# Designing a helical minibinder against a BFN domain protein

The target is a BFN domain-containing protein from Thermoproteota, and the sequence used here may be a single domain of it. The site combines loops, strands and a helix, and is rich in aromatic side chains. All structures here are predictions, and every statement about binding is deduced from them without experimental measurement.

Target sequence: MPPPRSSDVLLEARSVTAMVMPNPPHIPVIVLELEDGREFTLYNVPFEIVQALNRLEENSAPMQERRETVFDVLADLRSLIEELGRHLEQVVIDEIDYSTFLYTAKASFNLGGLYMIRRMVPSHAIFLARLFKKPIYVSKRLVDEQEMYERSSSEEGGEEDEDVEP

Starting binder, 68 residues: MPDFTDEDLRRLEENYREIRRRFEELQERYEAAPEGSEEAQRLIHEIGALYQKMMNMKVPIKVMRRDR

The binder has two helices, and the second makes most of the starting contacts. Its middle lies against target Y43, N44 and F101 through Y103, and its far end meets the target helix bearing M148, Y149 and S152. Both binder helices touch target P25, while the binder's N-terminal loop rests on target Y98. Each round edits the incumbent, meaning the best design so far, and is compared with it.

## Round 1: N56G

Binder N56, in helix 2, hydrogen bonds to the backbone of target F101 and lies against the side chains of F101 and Y103.

With glycine here, the design is a far poorer predicted binder, and the starting design remains the incumbent. The variant cannot be placed on the target with confidence. Glycine has no side chain to supply the hydrogen bond or the packing, and it also tends to destabilize helices, so several losses may contribute.

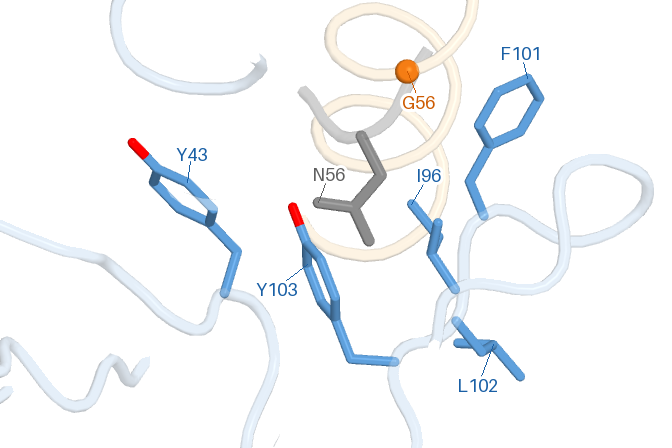
N56G beside target Y43, F101 and Y103, with the old side chain in gray, the new one in orange and target residues in blue. Dashes in these pictures mark polar contacts in a single prediction; only those that persist from model to model count as bonds in the text.

## Round 2: R20K/Q27M/Q41R/H45Q

Binder R20 and Q27 sit in helix 1, and Q41 and H45 in helix 2. Q27 just grazes target P25, and the others have no consistent contact with the target.

The modelled interaction gets stronger, and all four edits are carried forward. The binder settles into a somewhat different position, with M27 resting against P25, while K20, R41 and Q45 form no lasting contacts. A nonpolar methionine is a plausible partner for a proline ring, but the edits arrive together and none can be credited alone.

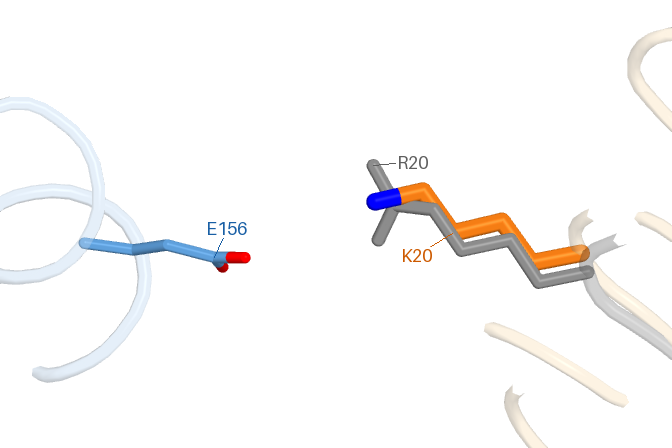
The R20K edit, shown with target E156.

## Round 3: V59T

Binder V59, toward the end of helix 2, contacts target E145, Q146 and Y149. Threonine has the same branched shape, with a hydroxyl in place of one methyl group.

Predicted binding is essentially unchanged, so V59 stays. The binder moves a little, and T59 touches only E145. Losing Q146 and Y149 at no evident cost suggests that close packing at this position contributes little.

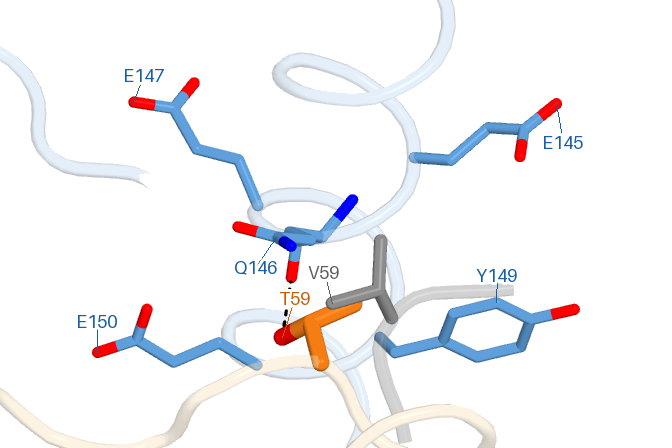
V59T near target E145, Q146 and Y149, with the earlier binder superimposed on the variant's position.

## Round 4: Q52H

Binder Q52, in the middle of helix 2, hydrogen bonds to the backbone of target Y43 and fits against Y43, N44 and L102.

The histidine variant is expected to be a much weaker binder and is dropped. No reliable arrangement of the complex emerges. Histidine can form hydrogen bonds, but its polar atoms are fixed in a ring, and it probably cannot reach the target backbone as the flexible glutamine does.

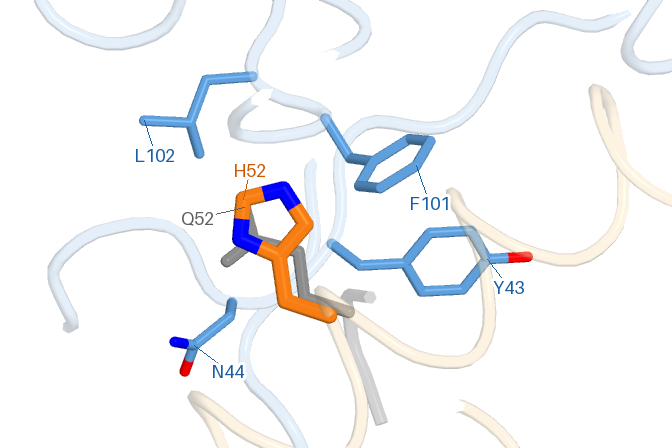
Q52H among target Y43, N44, F101 and L102.

## Round 5: V59R

Binder V59, which lies against target E145, Q146 and Y149, is exchanged for a long, positively charged arginine.

The variant is about as good a predicted binder as the incumbent, which keeps its place. R59 retains the valine's contacts and adds a hydrogen bond to the Q146 backbone and a salt bridge with target E150. Elsewhere, binder Y30 reaches target P25. The extra contacts bring no clear gain, perhaps because polar interactions near solvent barely repay the cost of shedding water and immobilizing a long side chain.

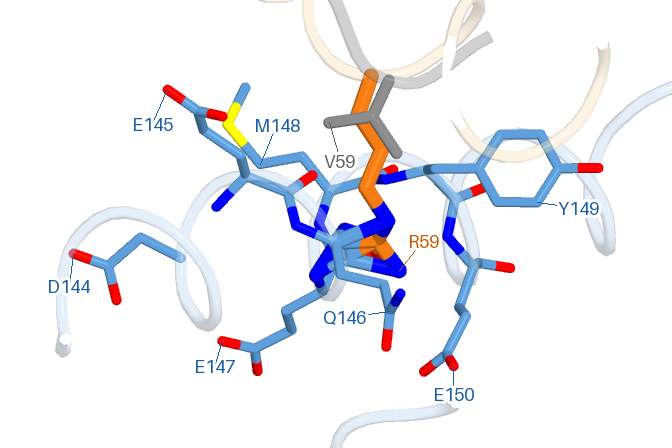
V59R alongside target E145, Q146, Y149 and E150.

## Round 6: K58R/K62R/V63I/R65Q

These edits cluster at the end of helix 2. Binder K58 packs against target Y149 and hydrogen bonds to it, K62 touches S152, V63 touches E145, and R65 only brushes E165.

The modelled interaction holds roughly level, and none of the edits is kept. R58, R62 and I63 reproduce the contacts of the residues they replace, while Q65 hydrogen bonds to the backbone of target D163. Largely preserved chemistry may explain the result, although opposing effects could be hidden within the group.

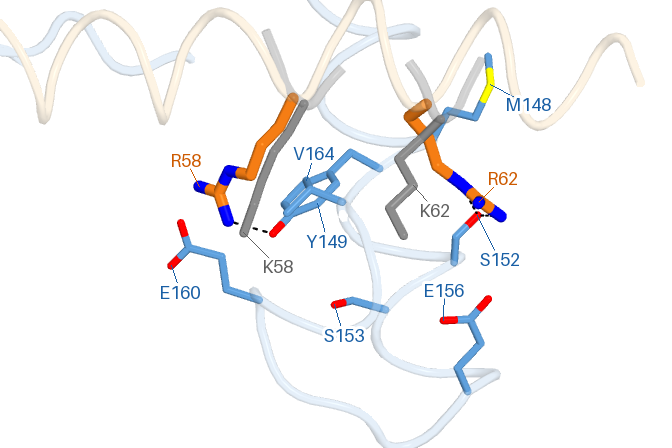
K58R and K62R with target M148, Y149 and S152.

## Round 7: Q52Y

Tyrosine replaces binder Q52, the residue that bonds to the backbone of target Y43 and contacts Y43, N44 and L102.

Predicted binding weakens sharply, and the incumbent stands. The variant has no dependable placement on the target. As with histidine, a rigid ring seems poorly suited to this spot, and tyrosine's hydroxyl would sit well beyond the position of the glutamine amide.

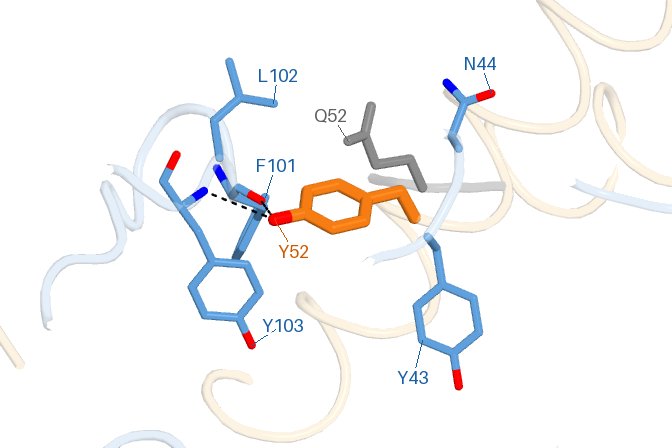
Q52Y in the neighbourhood of target Y43, N44 and L102.

## Round 8: N56F

Binder N56 bonds to the backbone of target F101 and is flanked by F101 and Y103. Phenylalanine puts an aromatic ring among these aromatic neighbours.

The result is a far poorer predicted binder, so N56 is retained. F56 contacts target I96, F101 and Y149, but the backbone hydrogen bond is gone and the binder is displaced. Binder Y30 gains target P25, and R41 and I44 gain F47, while L12 loses F101, Y51 loses M21 and Q52 loses N44. Since both removing and enlarging the side chain are costly, the likely requirement is a compact polar group that can reach the F101 backbone.

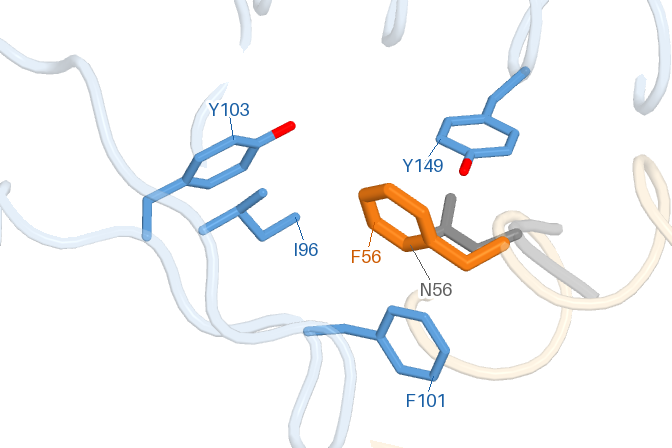
N56F with target I96, F101, Y103 and Y149, the earlier binder overlaid on the variant's position.

## Round 9: Q52R

Binder Q52, with its hydrogen bond to the target Y43 backbone and its contacts with Y43, N44 and L102, becomes arginine.

This variant is expected to bind about as well as the incumbent, and it is not adopted. R52 keeps the same neighbours and hydrogen bonds to the backbone of N44 instead. Unlike histidine and tyrosine, arginine carries its donor groups on a flexible chain, which probably lets it find an equivalent anchor in the same loop.

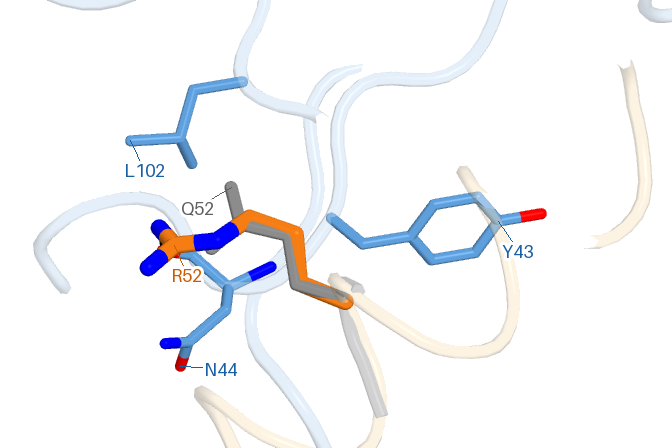
Q52R next to target Y43, N44 and L102.

## Round 10: M55V

Binder M55 lies in helix 2 between Q52 and N56 and rests on target Y43. Valine is also nonpolar, but shorter and branched.

The design is a better predicted binder and becomes the incumbent. V55 contacts target Y149 instead of Y43, and the binder reseats. Binder Y30 now meets target P25, and R41 and I44 meet F47. In exchange, Y51 leaves M21 and I27, and V59 leaves Q146.

The smaller side chain may let helix 2 settle more comfortably along the site. The same P25 and F47 contacts appear with N56F, so they are not sufficient in themselves. Here they come with Q52 and N56 both in place.

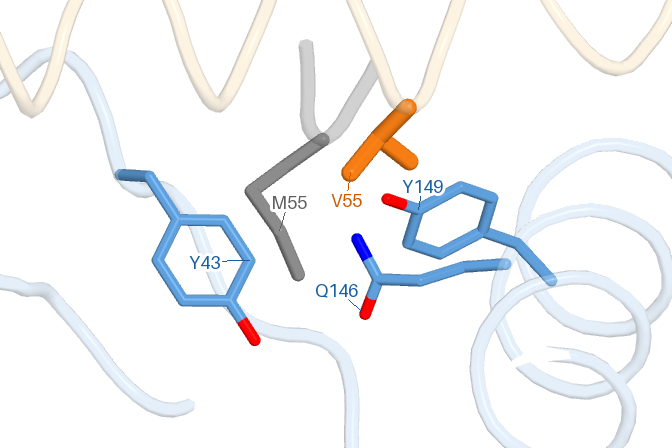
M55V with target Y43, Q146 and Y149.

## Round 11: K20Y/Q52M/K53E/K58R

In the incumbent, binder K20 has no regular partner on the target. Q52 bonds to the Y43 backbone and contacts Y43, N44, L102 and now Y103. K53 lies against target L102, and K58 against Y149.

The modelled interaction gets much weaker, and the whole set is discarded. The prediction offers no trustworthy position for the binder. Methionine's inability to donate a hydrogen bond at position 52 is one suspect and the charge reversal at 53 is another, but this round cannot separate them from the other edits.

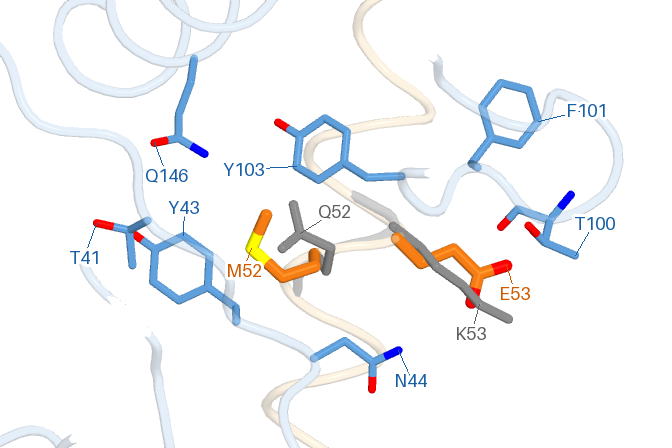
Q52M and K53E near target Y43, N44, F101 and Y103, with the variant overlaid on the earlier design's position.

## Round 12: R41H

Binder R41, early in helix 2, leans on target F47.

Histidine makes no appreciable difference to predicted binding, and R41 stays. H41 also contacts F47. Both side chains end in a flat group that can lie against an aromatic ring, so the full positive charge of arginine appears unnecessary.

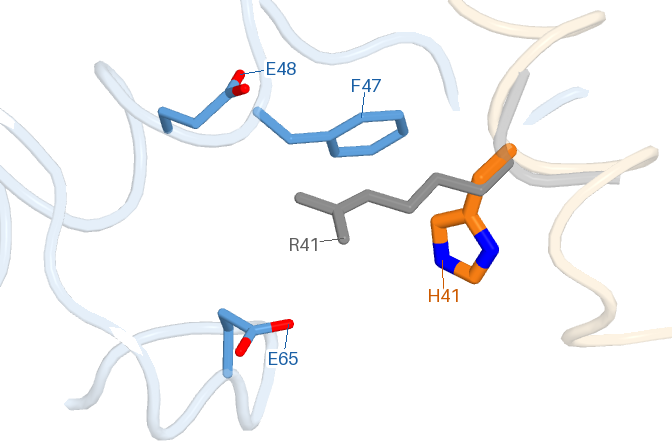
R41H with target F47, E48 and E65.

## Round 13: K20S

Binder K20, in helix 1, makes no persistent contact with the target. Serine shortens the side chain and removes its charge.

The two designs are comparable predicted binders, and the incumbent is unchanged. S20 has no stable target contact either, consistent with a position that plays little part in the interface.

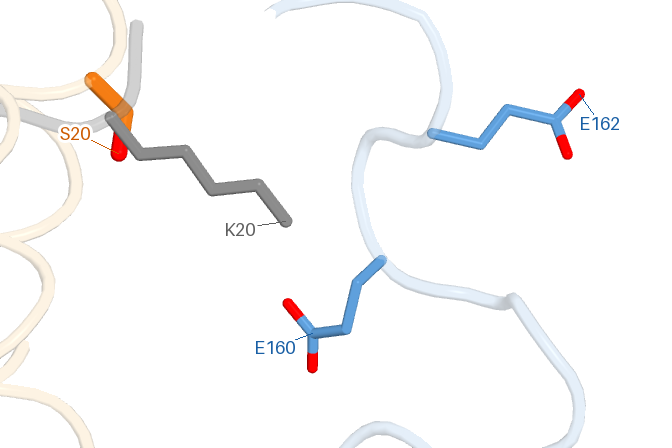
K20S, shown with target E160 and E162.

## Round 14: Q52M

Binder Q52, bonded to the target Y43 backbone and surrounded by Y43, N44, L102 and Y103, is changed to methionine with no accompanying edits.

A much weaker binder is expected, and Q52 is kept. M52 still touches Y43, N44 and L102, but it makes no hydrogen bond and the binder slips. Binder R41 loses target F47, I44 loses P25, and binder Q45 loses a hydrogen bond to the backbone of target V45, while Y51 regains I27.

Methionine resembles glutamine in length and flexibility, so this comparison points to the polar tip as the important feature. It also shows that Q52M could account for the outcome of round 11, without clearing the other edits made there.

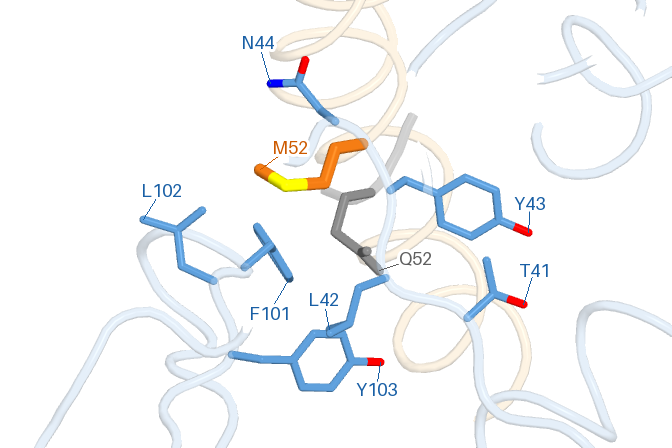
Q52M among target Y43, N44, L102 and Y103.

## Round 15: K62L

Binder K62, near the end of helix 2, hydrogen bonds to target S152. Leucine is uncharged and nonpolar.

The modelled interaction strengthens, and K62L is carried forward. L62 gives up the hydrogen bond and packs against target M148 and S152. Covering the nonpolar M148 side chain is probably worth more than an exposed polar contact, and leucine also suits a helix well. This fits round 6, where the group containing the still-charged R62 brings no gain.

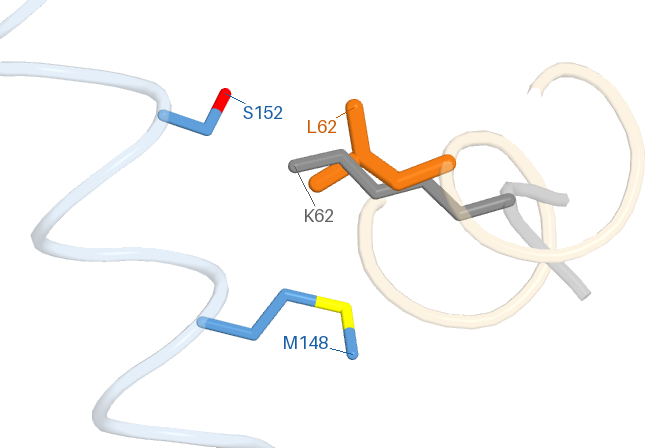
K62L facing target M148 and S152.

## Round 16: Q52Y

Tyrosine is tried at binder position 52 on the incumbent that now includes V55 and L62. The glutamine still bonds to the target Y43 backbone and contacts Y43, N44, L102 and Y103.

The variant is a far poorer predicted binder and is set aside. As in round 7, no confident model of the complex is obtained. The intervening edits do not appear to make this spot any more accommodating to a ring.

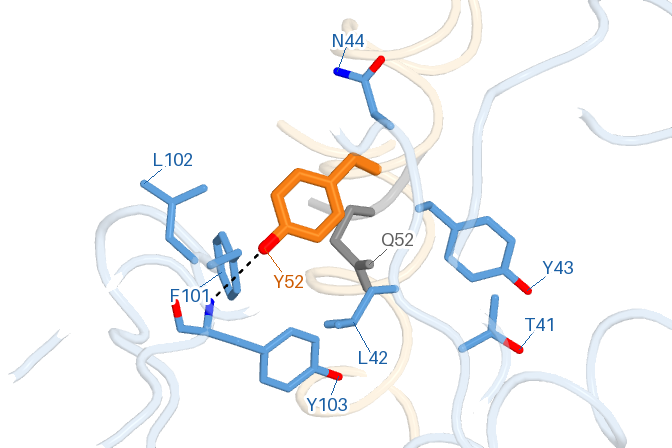
Q52Y with target Y43, N44, L102 and Y103.

## The resulting design

The best design overall is the incumbent from round 15, which carries R20K/Q27M/Q41R/H45Q/M55V/K62L. It is a far better predicted binder than the starting design, and its interface is modelled with confidence.

Final binder: MPDFTDEDLRRLEENYREIKRRFEELMERYEAAPEGSEEARRLIQEIGALYQKMVNMKVPILVMRRDR

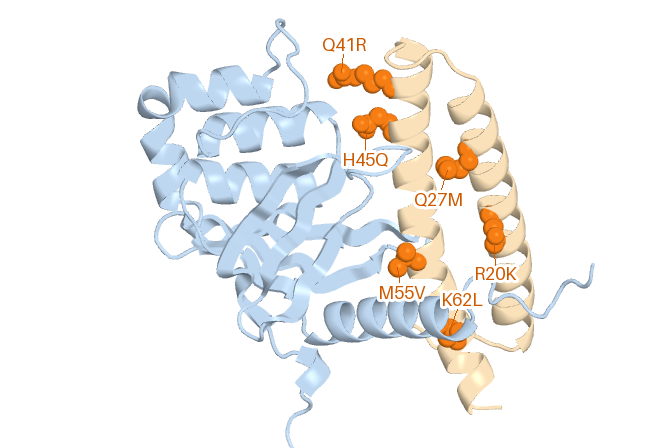
The whole final complex, with the target in pale blue, the binder in pale orange and the side chains that differ from the start as orange spheres.

## What this target wants from a binder

The predictions favor a helix anchored to the target backbone through binder positions 52 and 56. Position 52 calls for a flexible hydrogen bond donor that reaches target Y43 or N44, with glutamine and arginine performing similarly. Position 56 favors asparagine, which in the final model bonds to both the F101 backbone and Y103.

Around these anchors, the predictions favor modestly sized nonpolar side chains: valine at 55 against target Y149, and leucine at 62 against M148. Binder M27, Y30, I44 and I47 cover target P25, R41 and I44 meet F47, and Q45 bonds to the backbone of V45 and F47, although the separate value of these contacts is not established. Binder positions 20, 41 and 59 tolerate the substitutions tried, and an added salt bridge at 59 brings no predicted benefit.

The edits to avoid are histidine, tyrosine or methionine at 52, and glycine or phenylalanine at 56. Despite the site's aromatic character, the predictions favor keeping both anchors polar and placing nonpolar packing around them.